An arginine, flanked on its strand by an aspartate and a tryptophan, marked the site on the target, a putative transcriptional regulator from Actinomycetes. The binder was a 79-residue minibinder. All structures and effects on binding were computed rather than measured, and may be mistaken.

Target sequence: MRSRWRSTYSRYWVANSSTSRPSIGDRDAREADHLKIGVGDPVVRLRRLRSVDETPWLLVQTVLPAERFPTLSPTQLENASLYALLRRRFGVEPSGADRWISAVIPDRNDAELLELAPGKPVLAIESVAWDADGVPFELYHALHRSEESRFYVGIR

Starting binder sequence: VSISLRRDPNGDVSAYAEADFEDDDGNETDMTLELVLDKDGDITIENLEVNSDGDSDRAIKDLILAAILAATDWKYDLQ

Modelled complex:
């Protein structure tokens, strides 16, 4: 039986990595709590735009603890899977994730990247993933374009 | 809506989803859903429990779609 979910890699881009500054906001405290790190500890921030048939469908921001991933750079992710890189270079064995889904109206810059008219809502996915030792390694925020998707559900 | 995902040893992704809410009339709804996304991309619902004082059809659909979205998005990253 065939999956109706299809993804074609048409375009990537990767945001520059950064180190957190001591200037503390609610966002930084929430990130530190999810990643089980200290507030103000350095992180790597990545942004990626994923497309199917040259139509963007997913705008992703990923936050990783910088101390665990000291040699990670955006150029390593051109045409490459983040999880494959983390597994191969850093020994990350993803074990599970908790996810939260809501509807949001993206700001104008994000709507432009997703090629959406202003005011169109999208699905927001927030996620924390952890490795086989139960240690969080990724905070993930994605805007999913709410296009018609086809999928098959088998009920047993 | 919260969804907990686990990577099975055979490469499947198992999802456990739950929602607890109260509507404007005070009707309470509790739902749990278990599904599996296999390596071929096929989705199977293993369990669905709904305890609701009111009409829950839309909520059930939304929970299933949310769980499917969460699992398929993560499985793509695992590859």
């Amino acid at each position: 039986m065939r999956s109706r979910w299809r993804s074609t890699y048409s375009r990537y881009w990767v945001a520059n990595s950064s180190t957190s500054r001591p200037s503390i906001g609610d966002r930084d405290a929430r990130e530190a709590d999810h990643l089980k790190i200290g507030v103000g500890d350095p992180v790597v921030r990545l942004r990626r735009l994923r497309s199917v048939d040259e139509t963007p469908w997913l705008l992703v921001q990923t936050v990783l603890p910088a101390e665990r991933f000291p040699t990670l750079s955006p150029t390593q992710l051109e045409n490459a899977s983040l999880y494959a890189l983390l597994r191969r270079r850093f020994g990350v064995e993803p074990s599970g994730a908790d996810r939260w889904i809501s509807a949001v109206i993206p700001d104008r810059n994000d709507a432009e990247l997703l090629e959406l008219a202003p005011g169109k809502p999208v699905l927001a996915i927030e996620s924390v993933a952890w490795d086989a030792d139960g240690v969080p390694f990724e905070l993930y925020h994605a805007l999913h374009r709410s296009e018609e998707s086809r999928f098959y559900v088998g009920i047993r | 809506v919260s969804i907990s995902l686990r990577r099975d040893p055979n490469g499947d992704v198992s999802a456990y989803a739950e929602a607890d809410f109260e509507d404007d009339d005070g009707n309470e709804t509790d739902m749990t859903l278990e599904l599996v996304l296999d390596k071929d991309g096929d989705i199977t619902i293993e369990n669905l429990e709904v305890n609701s004082d009111g009409d829950s059809d839309r909520a059930i659909k939304d929970l299933i779609l949310a769980a499917i979205l969460a699992a398929t998005d993560w499985k793509y990253d695992l590859q």

Every substitution was made in the binder, and each mutant was built on and compared with the reference, the best design up to that point. The starting design served first, although it could not be placed on the target with confidence.

Leu78Gln + Gln79Arg changed the end of the helix and the terminal residue, neither of which had dependable contacts. The calculation disfavored the pair. The mutant also lacked a reliable pose, leaving no structural explanation.

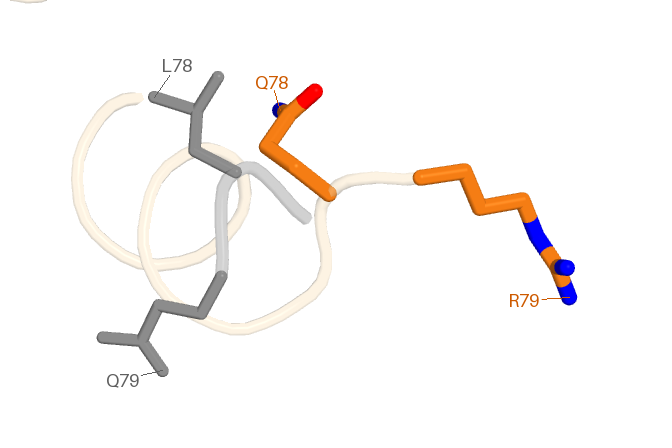
Leu78Gln + Gln79Arg, with the old binder laid onto the new pose and no target residue near enough to draw; close-ups show old side chains in gray, new ones in orange and target residues in blue. In every panel, a dashed line is a polar contact in that particular model; a bond that most other predictions lack is treated as absent in the text.

Ile45Lys + Ile68Leu + Leu69Tyr altered the fourth strand and two helix positions, again with no known contacts. The result was a predicted loss. Placement stayed uncertain, and no single substitution could be blamed.

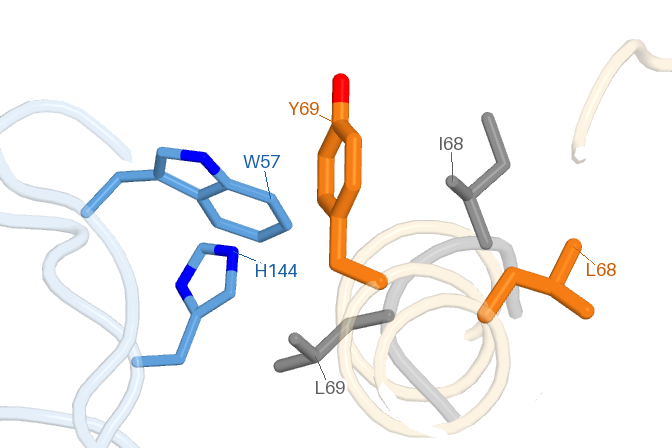
Leu69Tyr and Ile68Leu, with the old binder laid onto the new pose, near target Trp57 and His144.

Asp77Gln replaced an acid late in the helix of the still unplaced binder. It was expected to enhance affinity and became the reference. A confident pose emerged, with Gln77 lying against target Tyr83 and Tyr140 and hydrogen bonding to target Arg99 and Glu138. A neutral amide can both donate and accept hydrogen bonds, which probably suited a spot between opposite charges.

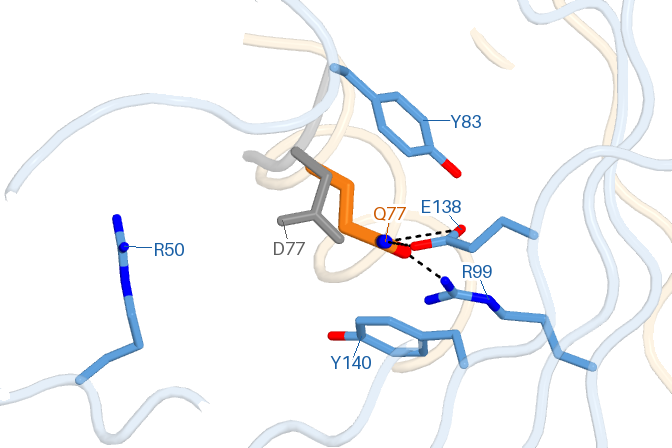
Asp77Gln among target Arg50, Tyr83, Arg99, Glu138 and Tyr140.

Ser2Lys lengthened a residue in the N-terminal loop that only grazed target Arg99 and Trp100. A large predicted gain followed, and the lysine was kept. It rested against target Trp100 and Asp98, forming a salt bridge with the latter, so both its length and its charge plausibly helped. Elsewhere, binder Leu65 met target Phe151, while binder Ile3 left target Ile101.

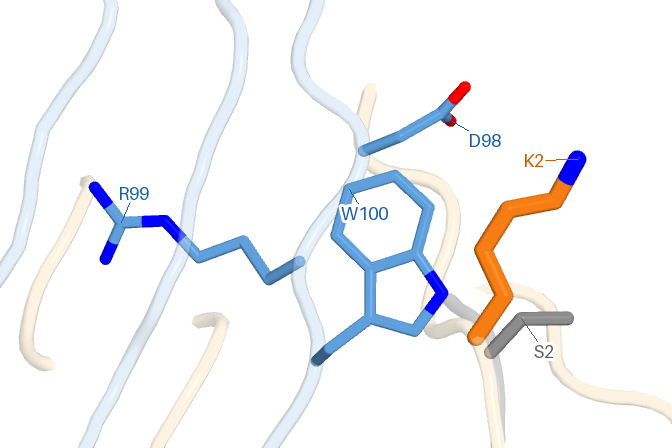
Ser2Lys beside target Asp98, Arg99 and Trp100.

Gln77Arg exchanged the amide that linked target Arg99 and Glu138. This mutant was expected to be a weaker binder. The arginine kept both tyrosine contacts, hydrogen bonded to target Tyr83 and paired with Glu138, but it also brought positive charge close to Arg99. That repulsion may have outweighed the salt bridge.

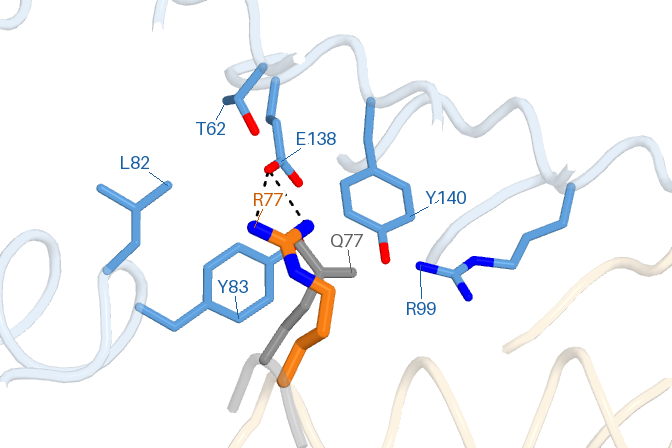
Gln77Arg with target Tyr83, Arg99, Glu138 and Tyr140.

In Asp42Glu + Ala70Ser, the fourth-strand aspartate had formed a salt bridge with target Arg2, and the helical alanine had touched target Arg99 and hydrogen bonded to it through the backbone. The combination was expected to reduce affinity. Glu42 found no lasting partner, Ser70 kept only the hydrogen bond, and binder Leu69 lost contact with target Ile101. Either substitution could have been responsible.

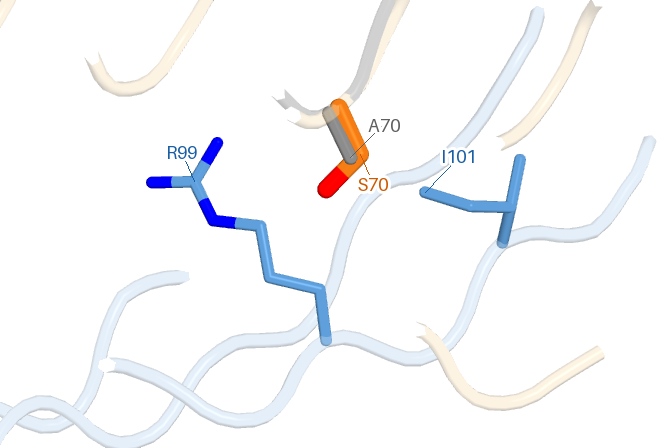
Ala70Ser near target Arg99 and Ile101.

Lys2Ser + Ile3Val + Trp74Phe shrank three side chains. Lys2 had engaged target Asp98 and Trp100, and Ile3 had paired backbones with target Arg99. Trp74, on the helix, had covered target Tyr83, Gly96, Ala97 and Arg99, with a hydrogen bond to Tyr83. The predicted loss was large. Val3 preserved the backbone pairing, but the Asp98 salt bridge vanished and Phe74 no longer reached Tyr83. Undoing the earlier lysine gain probably explained part of the loss, leaving the cost of phenylalanine uncertain.

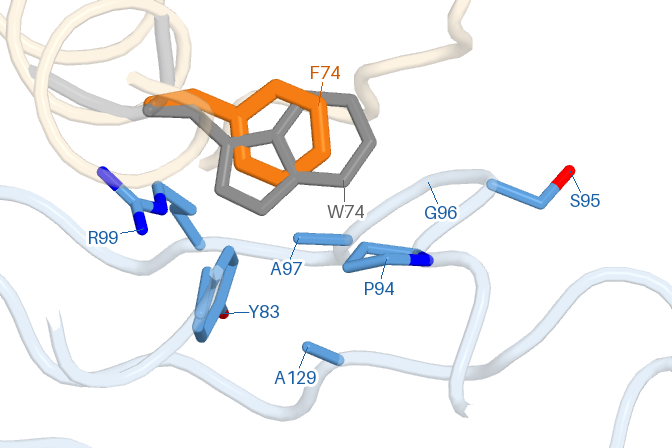
Trp74Phe over target Tyr83, Gly96, Ala97 and Arg99.

Leu5Phe + Trp74Leu changed the same tryptophan and a first-strand leucine, which had paired backbones with target Ala97 and leaned on Ala97 and Arg99. The calculation strongly disfavored this mutant. It could no longer be placed reliably. Both original residues touched the same stretch of target, so crowding by phenylalanine or a gap left by leucine might have disrupted the fit.

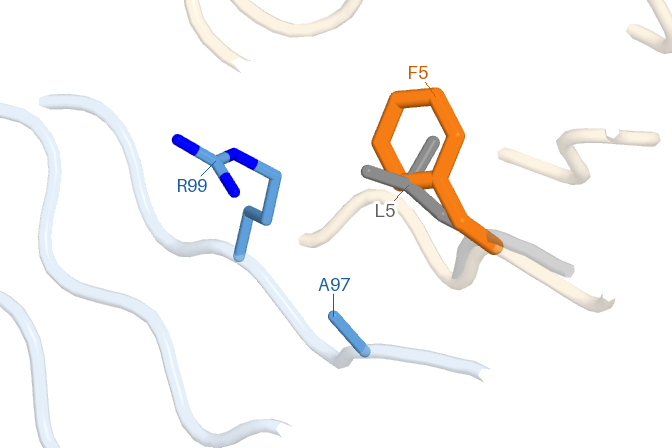
Leu5Phe beside target Ala97 and Arg99.

Arg6Ala + Asp42Asn + Asp73Glu came next. Arg6 had only brushed target Ser95 and Gly96, and Asp42 had paired with target Arg2. Asp73, on the helix, had formed a salt bridge with target Arg99, touched Ile125 and hydrogen bonded to Tyr140. A weaker binder was predicted. Ala6 remained marginal, Asn42 lost Arg2, and Glu73 retained the aspartate's contacts while adding target His144. The missing salt bridge at position 42 might have mattered, but was not tested in isolation here.

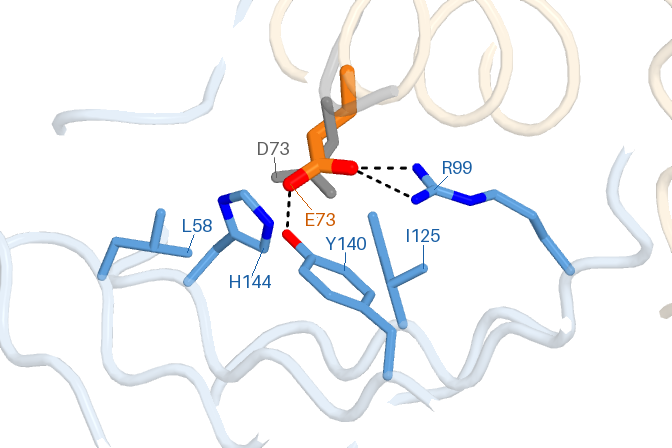
Asp73Glu among target Arg99, Ile125, Tyr140 and His144.

Ser4Thr + Arg7Leu modified the first strand, where Ser4 had hydrogen bonded to target Asp98, and Arg7 had paired backbones with target Ser95 and hydrogen bonded to the backbone of Pro94. The pair was favored by the calculation and carried forward. Thr4 kept the Asp98 bond, Leu7 kept Ser95 but not Pro94, and the backbone of binder Leu78 gained a bond to target Arg87. Threonine's preference for strands may have helped, though the credit could not be divided.

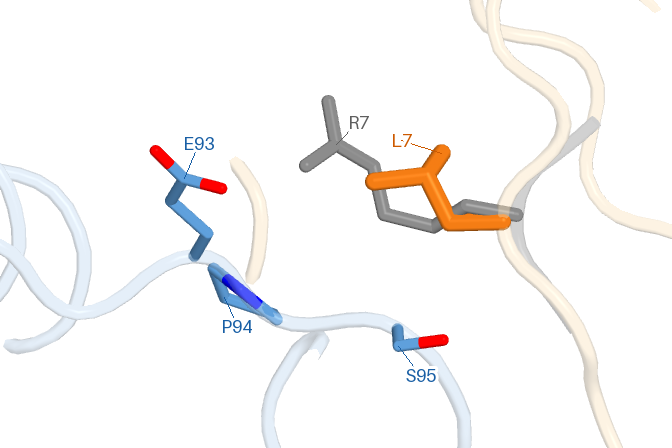
Arg7Leu alongside target Glu93, Pro94 and Ser95.

Leu78Trp enlarged the helix residue that sat against target Tyr83 and Pro94 and made the new bond to Arg87. This was a predicted loss. The tryptophan touched all three, but its backbone bonded to target Ser81 instead of Arg87. The larger ring may have shifted the end of the helix.

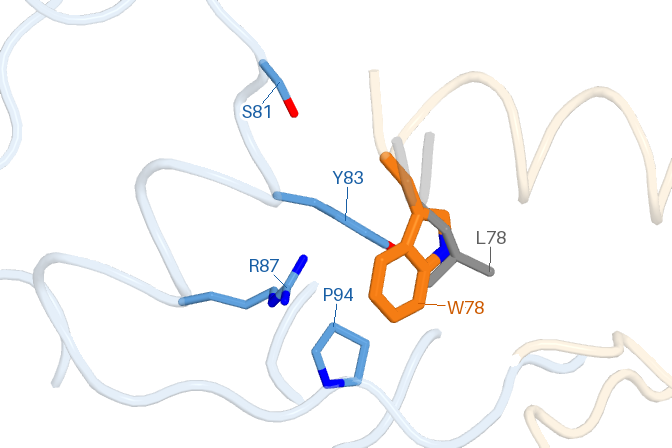
Leu78Trp among target Ser81, Tyr83, Arg87 and Pro94.

Asp42Glu was then made alone, in a reference whose Asp42 no longer had a persistent target contact. Predicted affinity was essentially unchanged, and the substitution was not kept. Glu42 likewise found no partner, suggesting that the earlier link to target Arg2 was not a fixed part of the interface.

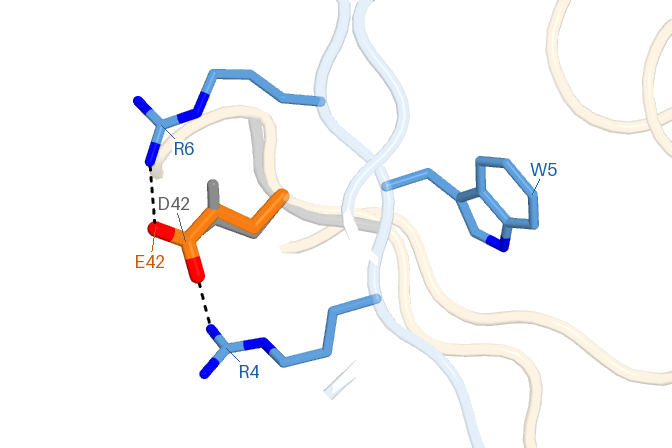
Asp42Glu, with the old binder laid onto the new pose, near target Arg4, Trp5 and Arg6.

Ile68Val trimmed a helix residue that just reached target Tyr152. The calculation was indifferent, so the reference stood. Valine made a similarly faint contact with target Val153, consistent with a peripheral position.

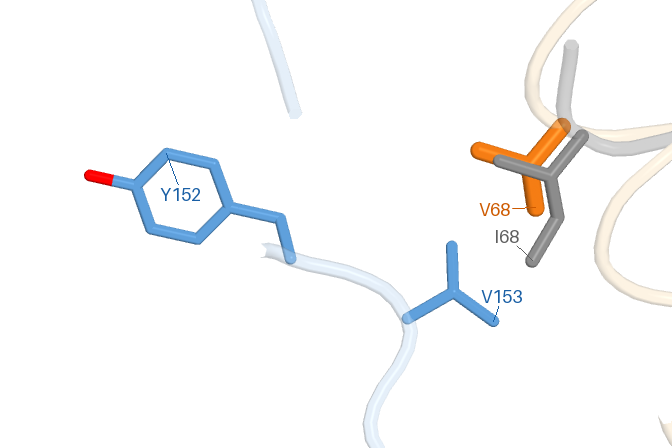
Ile68Val near target Tyr152 and Val153.

Leu5Val + Ile68Val + Tyr76Asp combined that trim with changes at Leu5, which paired with target Ala97 and touched Arg99, and at Tyr76, a helix residue without a stable partner. The mutant was expected to be a stronger binder and became the reference. Val5 kept the backbone pairing and fitted against both Ala97 and Arg99, Val68 settled onto target Val153, and Asp76 formed a salt bridge with target Arg50. The bridge between binder Lys2 and target Asp98, which had lapsed, also returned. Since Ile68Val alone had been neutral, the new charge pair or the strand-favoring Val5 seemed likelier causes.

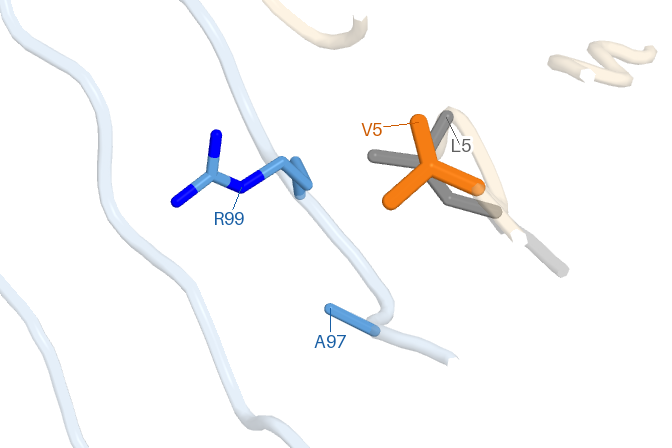
Leu5Val against target Ala97 and Arg99.

Val1Met + Ala70Ser replaced the terminal valine, which skimmed target Arg99 and Trp100, and the alanine resting on Arg99. Affinity was expected to fall. Met1 stayed marginal, while Ser70 again kept its backbone bond without the packing. Binder Leu69 again left target Ile101, and binder Trp74 lost its hydrogen bond to target Tyr83. The repeated pattern suggested that a hydroxyl fitted poorly at position 70, although serine was never tried alone.

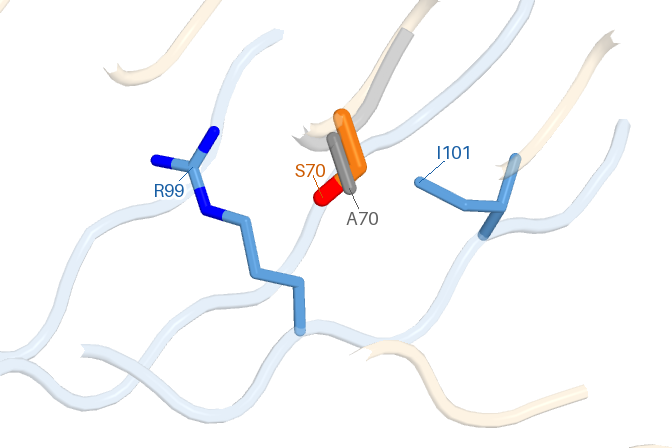
Ala70Ser next to target Arg99 and Ile101.

Leu65Thr put a polar side chain at a helix position in light contact with target Val153. Neither a gain nor a loss was predicted, and it was not adopted. Thr65 made no consistent contact, so the leucine had probably contributed little.

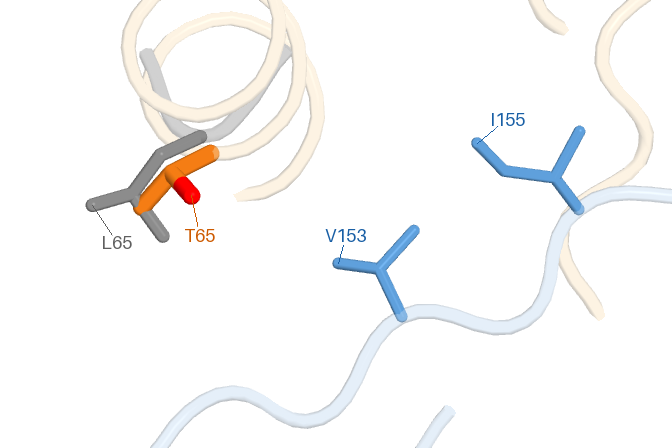
Leu65Thr near target Val153 and Ile155.

The best design overall carried Ser2Lys + Ser4Thr + Leu5Val + Arg7Leu + Ile68Val + Tyr76Asp + Asp77Gln. It had a confidently modelled interface and was expected to be a far stronger binder than the start.

Final binder sequence: VKITVRLDPNGDVSAYAEADFEDDDGNETDMTLELVLDKDGDITIENLEVNSDGDSDRAIKDLILAAVLAATDWKDQLQ

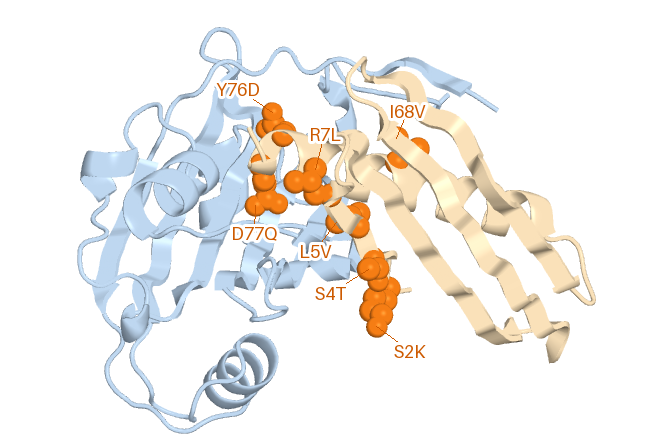
The final complex, with the target in pale blue, the binder in pale orange and side chains differing from the start as orange spheres.

The predictions favored a binder that met this target with both a strand and a helix. Binder positions 3, 5 and 7 paired backbones with target Arg99, Ala97 and Ser95. The favored design had a compact valine at 5, a hydroxyl at 4 for target Asp98, and a long, positive lysine at 2 for Asp98 and Trp100.

On the helix, the clearest preference was a neutral amide at 77, between target Arg99 and Glu138. Acids at 73 and 76 met target Arg99 and Arg50. Leu69 filled the largely hydrophobic patch formed by target Ile101, Leu123, Ile125, His144 and Phe151, Ala70 sat against Arg99, Trp74 spanned Tyr83 and the paired target strand, and Leu78 covered Tyr83 and Pro94. The calculation disfavored aspartate or arginine at 77, serine at 2 and tryptophan at 78. Serine at 70, phenylalanine at 5 and smaller residues at 74 also looked best avoided, though they were tested only in combinations. Modest changes at 42, 65 and 68 made little predicted difference on their own.